Interviewer: The target is a VOC domain-containing protein from Actinomycetes, possibly just one domain of it.

Target sequence: MRRLHHHTFTFPTGQEQRVRDFYGGLLGFDEIPKPPTMRPVGVWFRSNAVELHFIPDDNFVPNRLGHPAIIVEDLDALTAHLTSHQIRVEPDARLPGYRRFHTYDHCGNQIEFLQESEEAL

Starting minibinder: MSIKEKLLSMIREHYRPYRIAERKLRNGEEASPSLIEKLEEKLRDLSAFYEEVKEAVKKNGLEDDEKLKKLMKMALSMIWSMRQLLRKLSAN

This is the structural model for those sequences.
């Protein structure tokens, strides 16, 4: 194995704009075009090497535990940004070598953000 | 000028060029090289001053100053937003 190519979330059908508001608007991901050979539904995003796919689901239920974990260069800046927009963050210190928090999008998809930290060793 | 006044002033000075560039990106328009350079300069200046404020808080025991904490949070949120905006402008 070399690296993760992408992570796929689902979301309630018809809520594409709320997905764009959170991942594109708030988190700052770029929306990228889907290949013409793919079904013309859902939304794809990229930020550097991190690629996320969103598939609409009429039977959406959020995964209570399953989530991607994304390394960021400035966890403090992201924390301040999310909390200033009333997005709750759930920090913990249980992973040695990292500072991290979990957060949730509008429909309950969980995301983990983390940064390497020598002080967390 | 006090640390709080300077920090607030720098946050306010970033707002207008940030909004101009964000609007251009949203409309599919190219930001001029001079606008990008201005944003890069302001990001460097705010980031550098933010680090100075962190050191001053530590040296002077200001960890409990709620107004300063709020301004520092606003500065970090602006730094995040400017970094994302500059990255998007470079990808176009």
């Amino acid at each position: 194995m070399r690296r993760l190519h992408h992570h796929t979330f689902t979301f309630p059908t018809g809520q594409e704009q709320r997905v764009r508001d959170f991942y594109g608007g708030l988190l700052g991901f770029d929306e990228i075009p889907k290949p013409p050979t793919m079904r013309p539904v859902g939304v794809w995003f990229r930020s550097n090497a991190v690629e996320l796919h969103f598939i609409p689901d009429d039977n959406f239920v959020p995964n209570r535990l399953g989530h991607p974990a994304i390394i960021v260069e400035d966890l403090d800046a992201l924390t301040a940004h999310l909390t200033s927009h009333q997005i709750r963050v759930e920090p913990d210190a249980r992973l040695p070598g990292y500072r991290r928090f979990h957060t949730y999008d509008h429909c309950g998809n969980q995301i983990e953000f983390l940064q390497e930290s020598e002080e967390a060793l | 000028m006090s640390i709080k006044e300077k920090l607030l002033s720098m946050i306010r000075e970033h707002y207008r060029p940030y909004r101009i560039a964000e609007r251009k990106l949203r409309n599919g328009e190219e930001a001029s090289p001079s606008l990008i350079e201005k944003l890069e300069e302001k990001l460097r200046d705010l980031s550098a001053f933010y680090e100075e404020v962190k050191e001053a808080v530590k040296k002077n025991g200001l960890e409990d100053d709620e107004k300063l904490k709020k301004l520092m949070k606003m500065a970090l949120s602006m730094i995040w937003s400017m970094r994302q905006l500059l990255r998007k402008l470079s990808a176009n």

Designer: All structures and binding effects here are computed predictions, not experimental measurements.

Interviewer: What happens with K73R, R87M and K88G, all in the binder's third helix?

Designer: Together they are predicted to be very harmful, and the mutant has no reliable placement on the target. In the starting design, Lys73 hydrogen-bonds to target Thr83. Arg87 forms a salt bridge with target Asp30 and hydrogen-bonds to the Gly28 backbone, while Lys88 reaches the backbone of target Gly24. Methionine and glycine cannot make those side-chain bonds, which may matter, but the three effects cannot be separated.

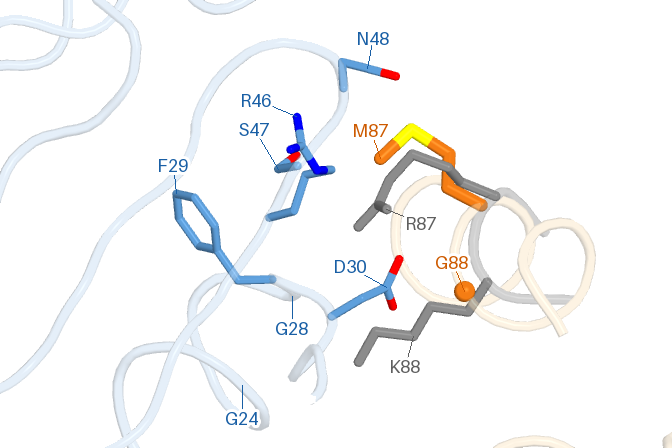
R87M and K88G near target Gly24, Gly28 and Asp30, with old side chains gray, new ones orange and target residues blue. The close-ups each come from a single predicted structure, whose polar contacts are dashed; a bond that most other predictions lack is treated as absent in the text.

Interviewer: How about K73I with R83L?

Designer: That pair is predicted to be harmful. Binder Lys73 lies against target Ala80, Thr83 and Ser84, and binder Arg83 pairs with target Asp74. Both positive charges give way to hydrocarbon, and the model no longer settles on a complex. Either mutation could be responsible.

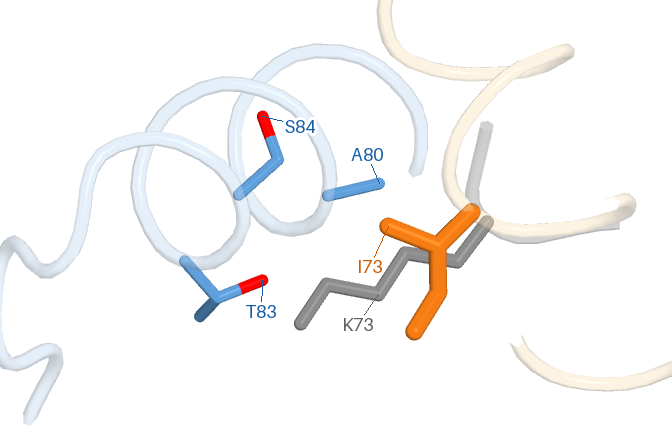
K73I beside target Ala80, Thr83 and Ser84.

Interviewer: And K73V with L76Q?

Designer: Also harmful, by the prediction, with the binding arrangement left uncertain. Valine cannot keep the lysine's hydrogen bond, and glutamine puts a polar amide where binder Leu76 rests on target Asp76, Ala77 and Ala80. The alanines offer an amide little, though that is only a possible cause.

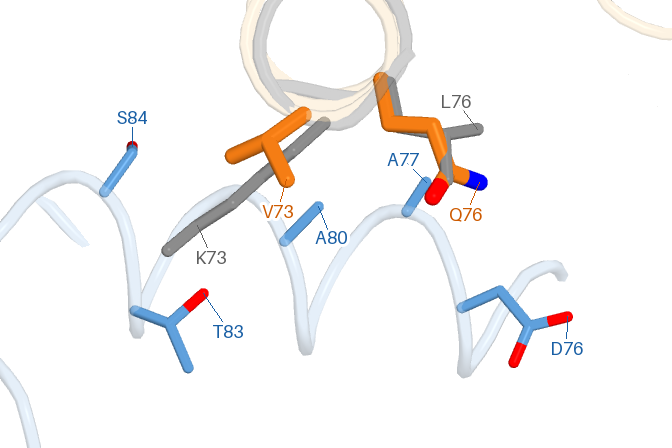
K73V and L76Q near target Asp76, Ala77, Ala80, Thr83 and Ser84.

Interviewer: What does K54R do, in the second helix?

Designer: It is predicted to be harmful despite keeping the charge. Binder Lys54 has no consistent target contact in this design, yet the arginine mutant cannot be placed with confidence. The contacts do not explain it, and the starting design remains the reference.

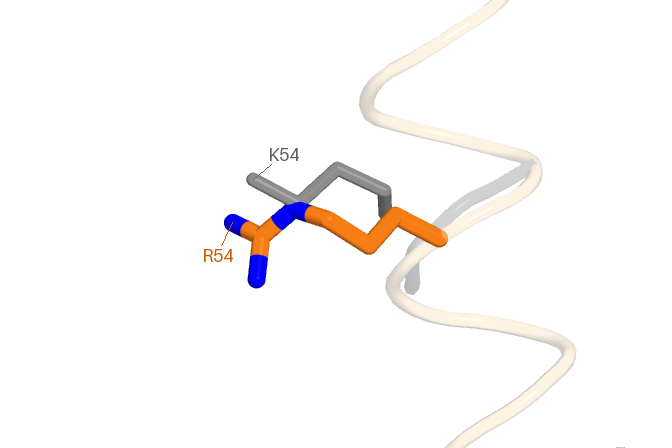
K54R, with no target residue close enough to draw.

Interviewer: What about S47R, in that same helix?

Designer: This mutation is predicted to be helpful. Binder Ser47 makes no lasting contact, whereas the long, positive arginine reaches target Asp74 and forms a salt bridge. Binder Arg83 now pairs with target Glu73, and Ile79 settles on target Ala77, although binder Ser77 loses a hydrogen bond to target Ser84. Matching this acidic loop more fully probably accounts for the gain. The mutant becomes the reference.

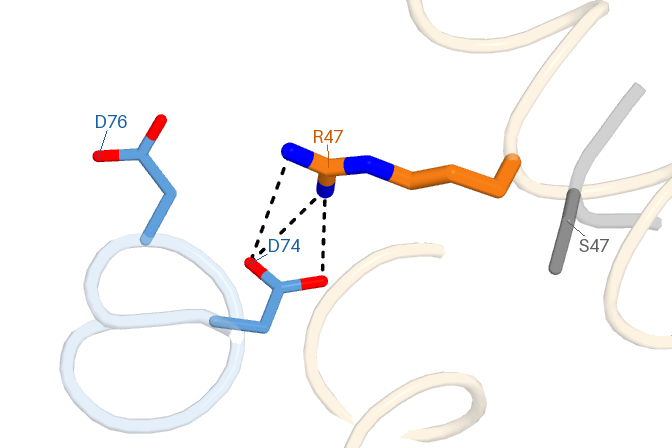
S47R near target Asp74 and Asp76.

Interviewer: From there, how do R47Y and R83K fare?

Designer: They are predicted to be strongly harmful. The binder's Tyr47 only grazes target Asp74. Lys83 takes over the salt bridge to it, but the one to target Glu73 is gone. Binder Ile79 also leaves target Ala77, and Arg87 loses a hydrogen bond to target Ser47. Ser77 regains its bond to target Ser84, which apparently does not compensate.

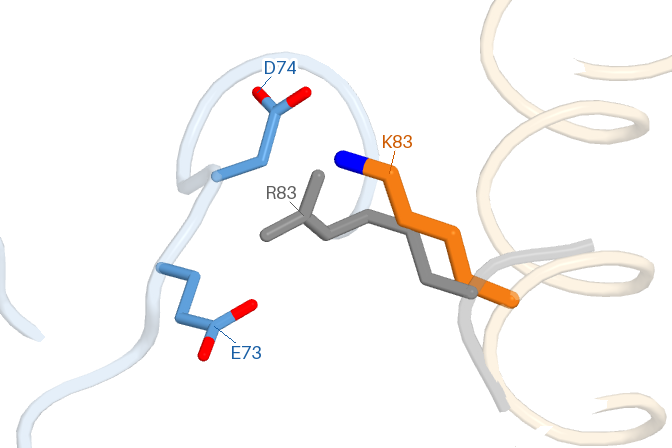
R83K beside target Glu73 and Asp74.

Interviewer: What of A21G, in the first helix, together with K73T?

Designer: The prediction is helpful, so both enter the reference. Binder position 21 has no steady target contact before or after. Thr73 keeps the lysine's contact with target Ala80 but gives up Thr83 and Ser84, including the hydrogen bond. That bond is evidently dispensable here, but the contacts do not account for the improvement.

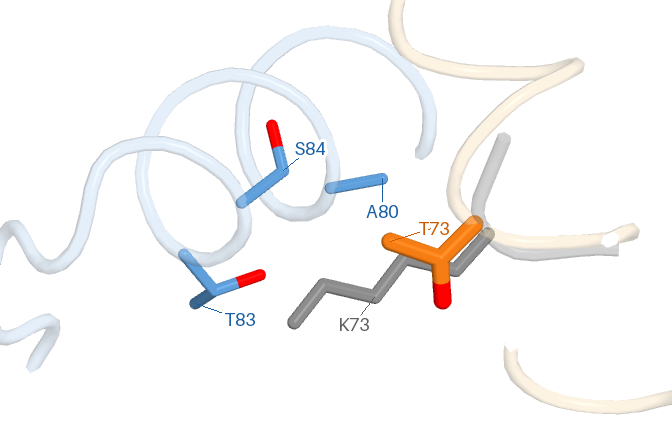
K73T near target Ala80, Thr83 and Ser84.

Interviewer: What does L76G do by itself?

Designer: It is predicted to be helpful and is kept. The leucine's packing on target Asp76, Ala77 and Ala80 shrinks to a light touch on the alanines. Meanwhile binder Lys54 gains a salt bridge with target Asp76, and Thr73 picks up target Thr83 and Ser84. Glycine usually costs helix stability, but removing bulk here seems to let its neighbours reach the target.

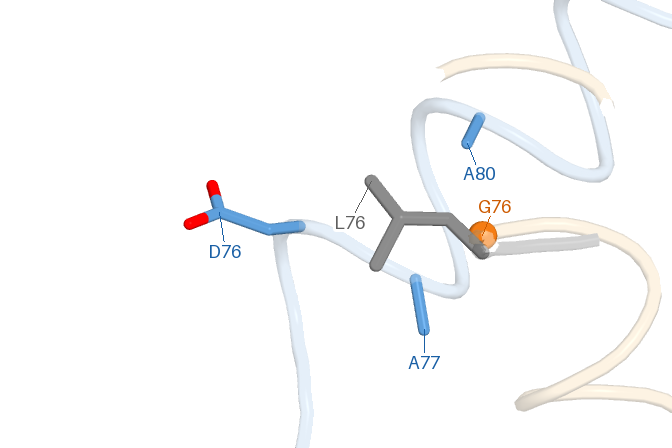
L76G facing target Asp76, Ala77 and Ala80.

Interviewer: How does Y50E with R87K turn out?

Designer: It is predicted to be very harmful, and no dependable complex emerges. Binder Tyr50 skims target Asp76, Ala77 and Ala80, so a glutamate there might be repelled by the aspartate. Lys87 stays positive but lacks arginine's broad, hydrogen-bonding tip for target Gly28 and Asp30. Either could contribute.

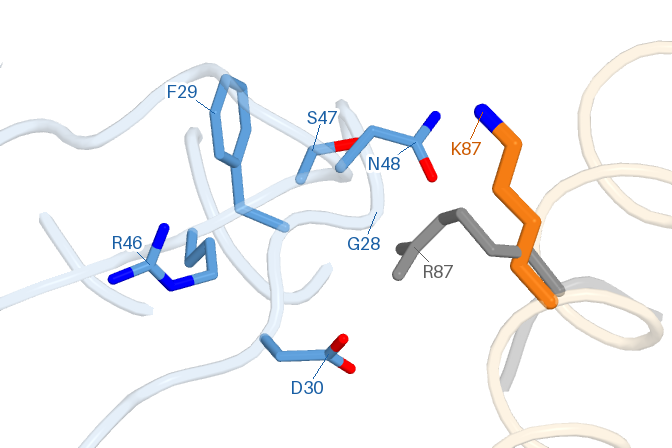
R87K, laid onto the earlier design's pose, near target Gly28, Asp30 and Ser47.

Interviewer: And T73I with N92Q?

Designer: These are predicted to be helpful, giving a new reference. Binder residue 92, at the chain's end, has no regular target contact in either form. Ile73 packs against target Thr83 and Ser84 while letting go of Ala80. A compact hydrophobic group may suit that patch of helix, though the pair shares the credit. Isoleucine also appears in the harmful K73I and R83L mutant, so its companions probably matter.

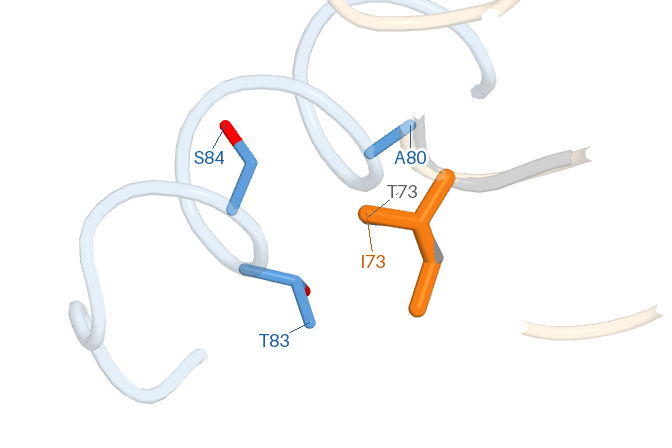
T73I beside target Ala80, Thr83 and Ser84.

Interviewer: What follows from I73R with R83Q?

Designer: The combination is predicted to be harmful. Binder Arg73 holds target Thr83 but loses Ser84. Gln83 hydrogen-bonds to target Asp74, but being neutral it cannot keep the salt bridge to Glu73. Binder Trp80 also slips off target Val72. These losses may add up.

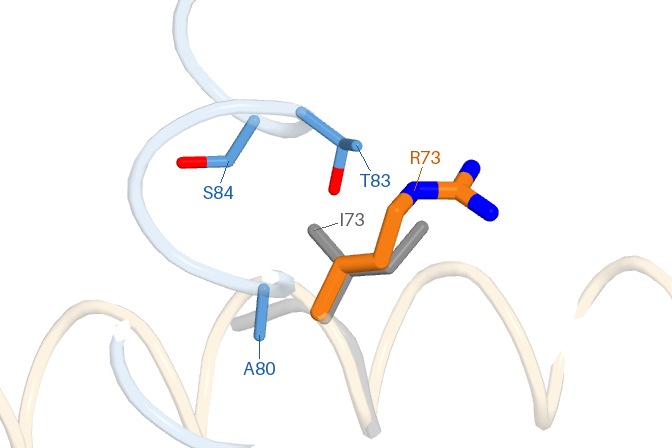
I73R near target Ala80, Thr83 and Ser84.

Interviewer: What about I73F, R83N and K88T?

Designer: A large harmful effect is predicted, with no trustworthy binding geometry. Phenylalanine may be too bulky for the isoleucine's spot on target Thr83 and Ser84. Asparagine and threonine are much shorter than Arg83, which reaches target Glu73 and Asp74, and Lys88, which lies on target Gly28 and Asp30. No single cause stands out.

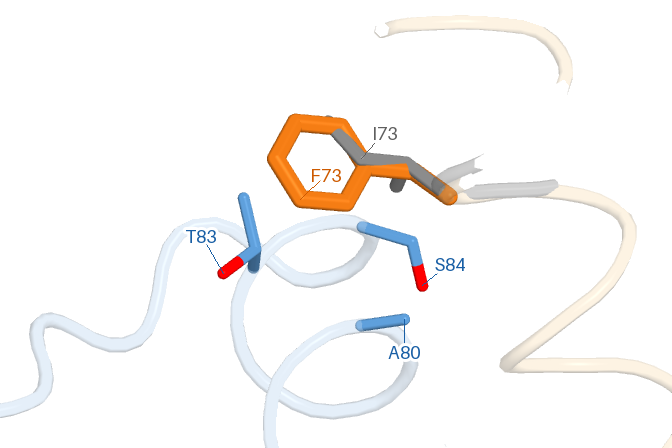
I73F, laid onto the earlier design's pose, near target Ala80, Thr83 and Ser84.

Interviewer: And M72Y with W80M?

Designer: That mutant is predicted to be severely harmful, again without a settled position on the target. Binder Met72 only brushes target Ala80. Binder Trp80, however, packs against target Val72, Ala77, Leu78 and His81 and hydrogen-bonds to the Leu27 backbone. Flexible methionine may fill that largely hydrophobic site poorly, though the added tyrosine could also interfere.

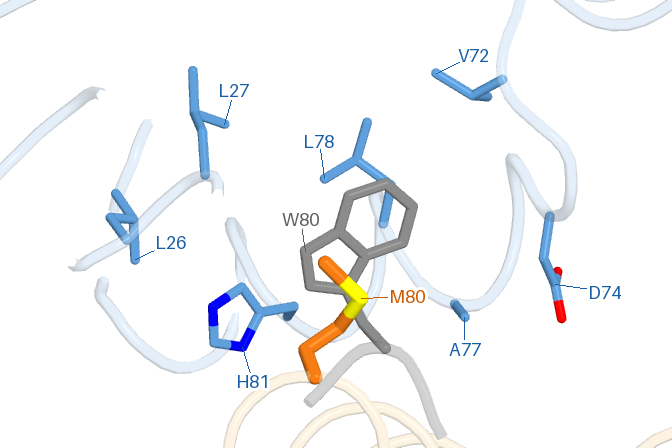
W80M among target Leu27, Val72, Ala77, Leu78 and His81.

Interviewer: What does R87M do alone?

Designer: Alone, it is predicted to be harmful. The arginine's salt bridge to target Asp30 and hydrogen bond to the Gly28 backbone vanish, and methionine just grazes target Ser47 and Asn48. Binder Lys88 takes over both bonds, while Gln84 loses contact with target Gly28. The neighbouring lysine seems an incomplete substitute.

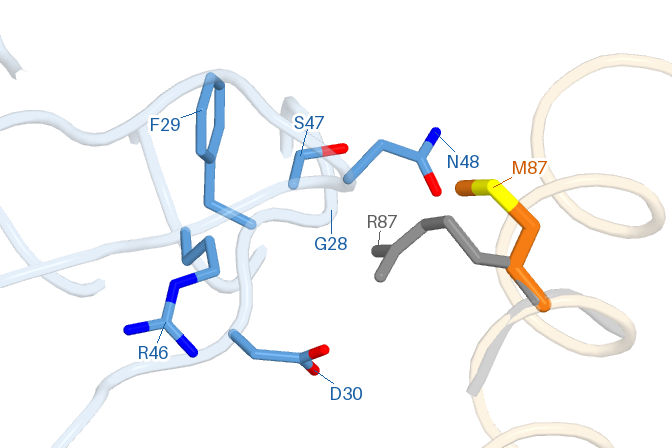
R87M near target Gly28, Asp30, Ser47 and Asn48.

Interviewer: How do W80F, S81L and R83M do together?

Designer: They are predicted to be helpful, and all three join the reference. The binder's Phe80 gives up the tryptophan's hydrogen bond and its contact with target Val72, but packs against Leu27, Ala77, Leu78 and His81. Leu81 rests on target His81, which serine scarcely reaches. Met83 loses the salt bridge yet lies along target Glu73 and Asp74. Binder Gln84 leaves target Gly28. Better nonpolar packing may outweigh the lost bonds, but none of the three can be credited individually.

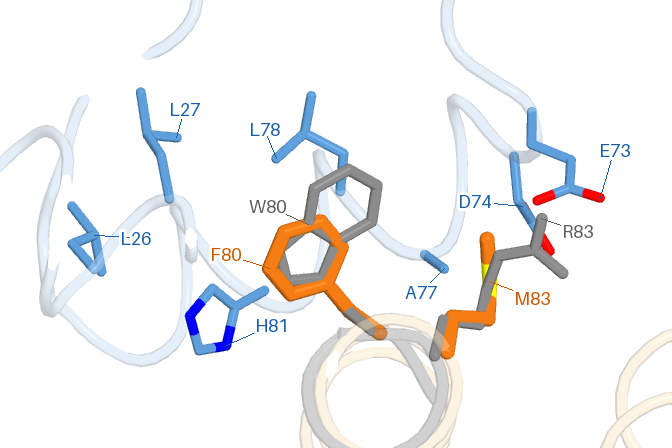
W80F and R83M near target Leu27, Glu73, Asp74, Ala77, Leu78 and His81.

Interviewer: What about R87Q?

Designer: Glutamine there is predicted to be harmful. It hydrogen-bonds to target Asn48 in place of the arginine's contacts with Gly28, Asp30 and Ser47, and binder Lys88 also comes away from target Gly28 and Asp30. Polarity without the charge and reach appears insufficient.

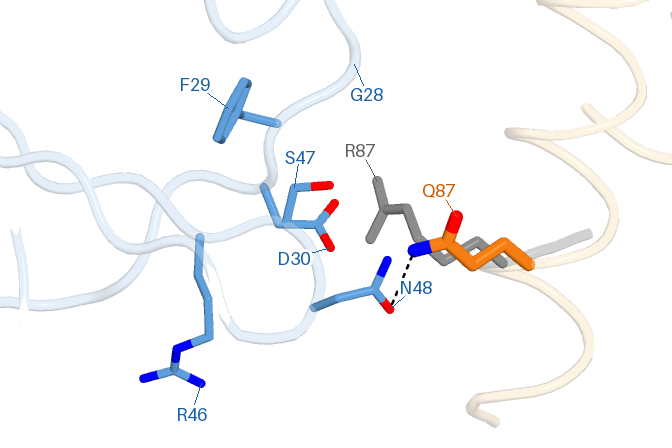
R87Q near target Gly28, Asp30, Ser47 and Asn48.

Interviewer: And R87A?

Designer: This too is predicted to be harmful. Alanine keeps no steady target contact, and binder Lys88 again loses its packing on target Gly28 and Asp30. That suggests Arg87 both grips this loop and helps position its neighbour, so the reference keeps it.

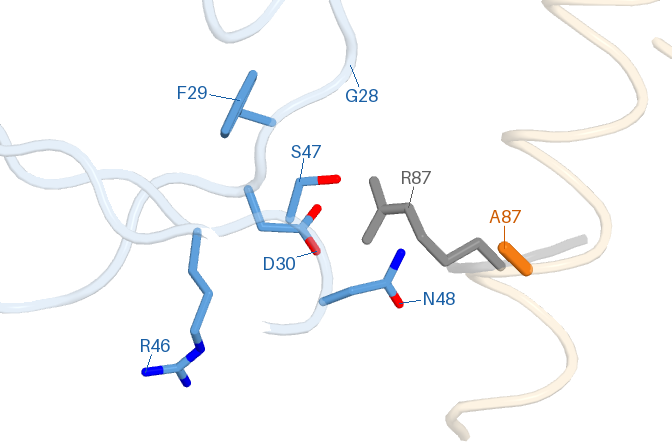
R87A near target Gly28, Asp30 and Ser47.

Interviewer: Which design is best overall?

Designer: The one carrying A21G, S47R, K73I, L76G, W80F, S81L, R83M and N92Q. It is predicted to bind far better than the starting design, with a confidently modelled interface.

Final sequence: MSIKEKLLSMIREHYRPYRIGERKLRNGEEASPSLIEKLEEKLRDLRAFYEEVKEAVKKNGLEDDEKLKKLMIMAGSMIFLMMQLLRKLSAQ

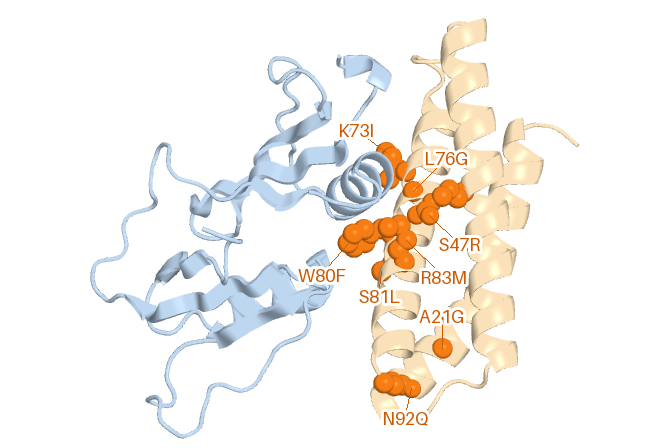
The final complex, with the target pale blue, the binder pale orange and side chains that differ from the start as orange spheres.

Interviewer: What does this target want from a binder?

Designer: The predictions favor nonpolar packing on a target helix, flanked by positive charges that meet its aspartates. In the center, binder position 80 suits an aromatic ring against target Leu27, Ala77, Leu78 and His81. Binder Ile79 covers target Ala77, Leu81 and the hydrogen-bonding Ser77 meet target His81, and Ile73 rests on target Thr83 and Ser84. Glycine is favored over leucine at binder position 76, apparently because it leaves room.

Around that center, binder Arg47 pairs with target Asp74, Lys54 with Asp76, and Arg87 and Lys88 with Asp30 and the Gly28 backbone. Binder position 83 need not be charged, since methionine serves alongside Phe80 and Leu81.

The clearest thing to avoid is replacing Arg87, as methionine, glutamine and alanine are each predicted to be harmful. Arginine at binder position 54 is also disfavored, at least in the starting design. Arginine or phenylalanine at 73, methionine at 80, tyrosine at 47 and glutamate at 50 deserve caution, though that evidence comes only from combined mutations.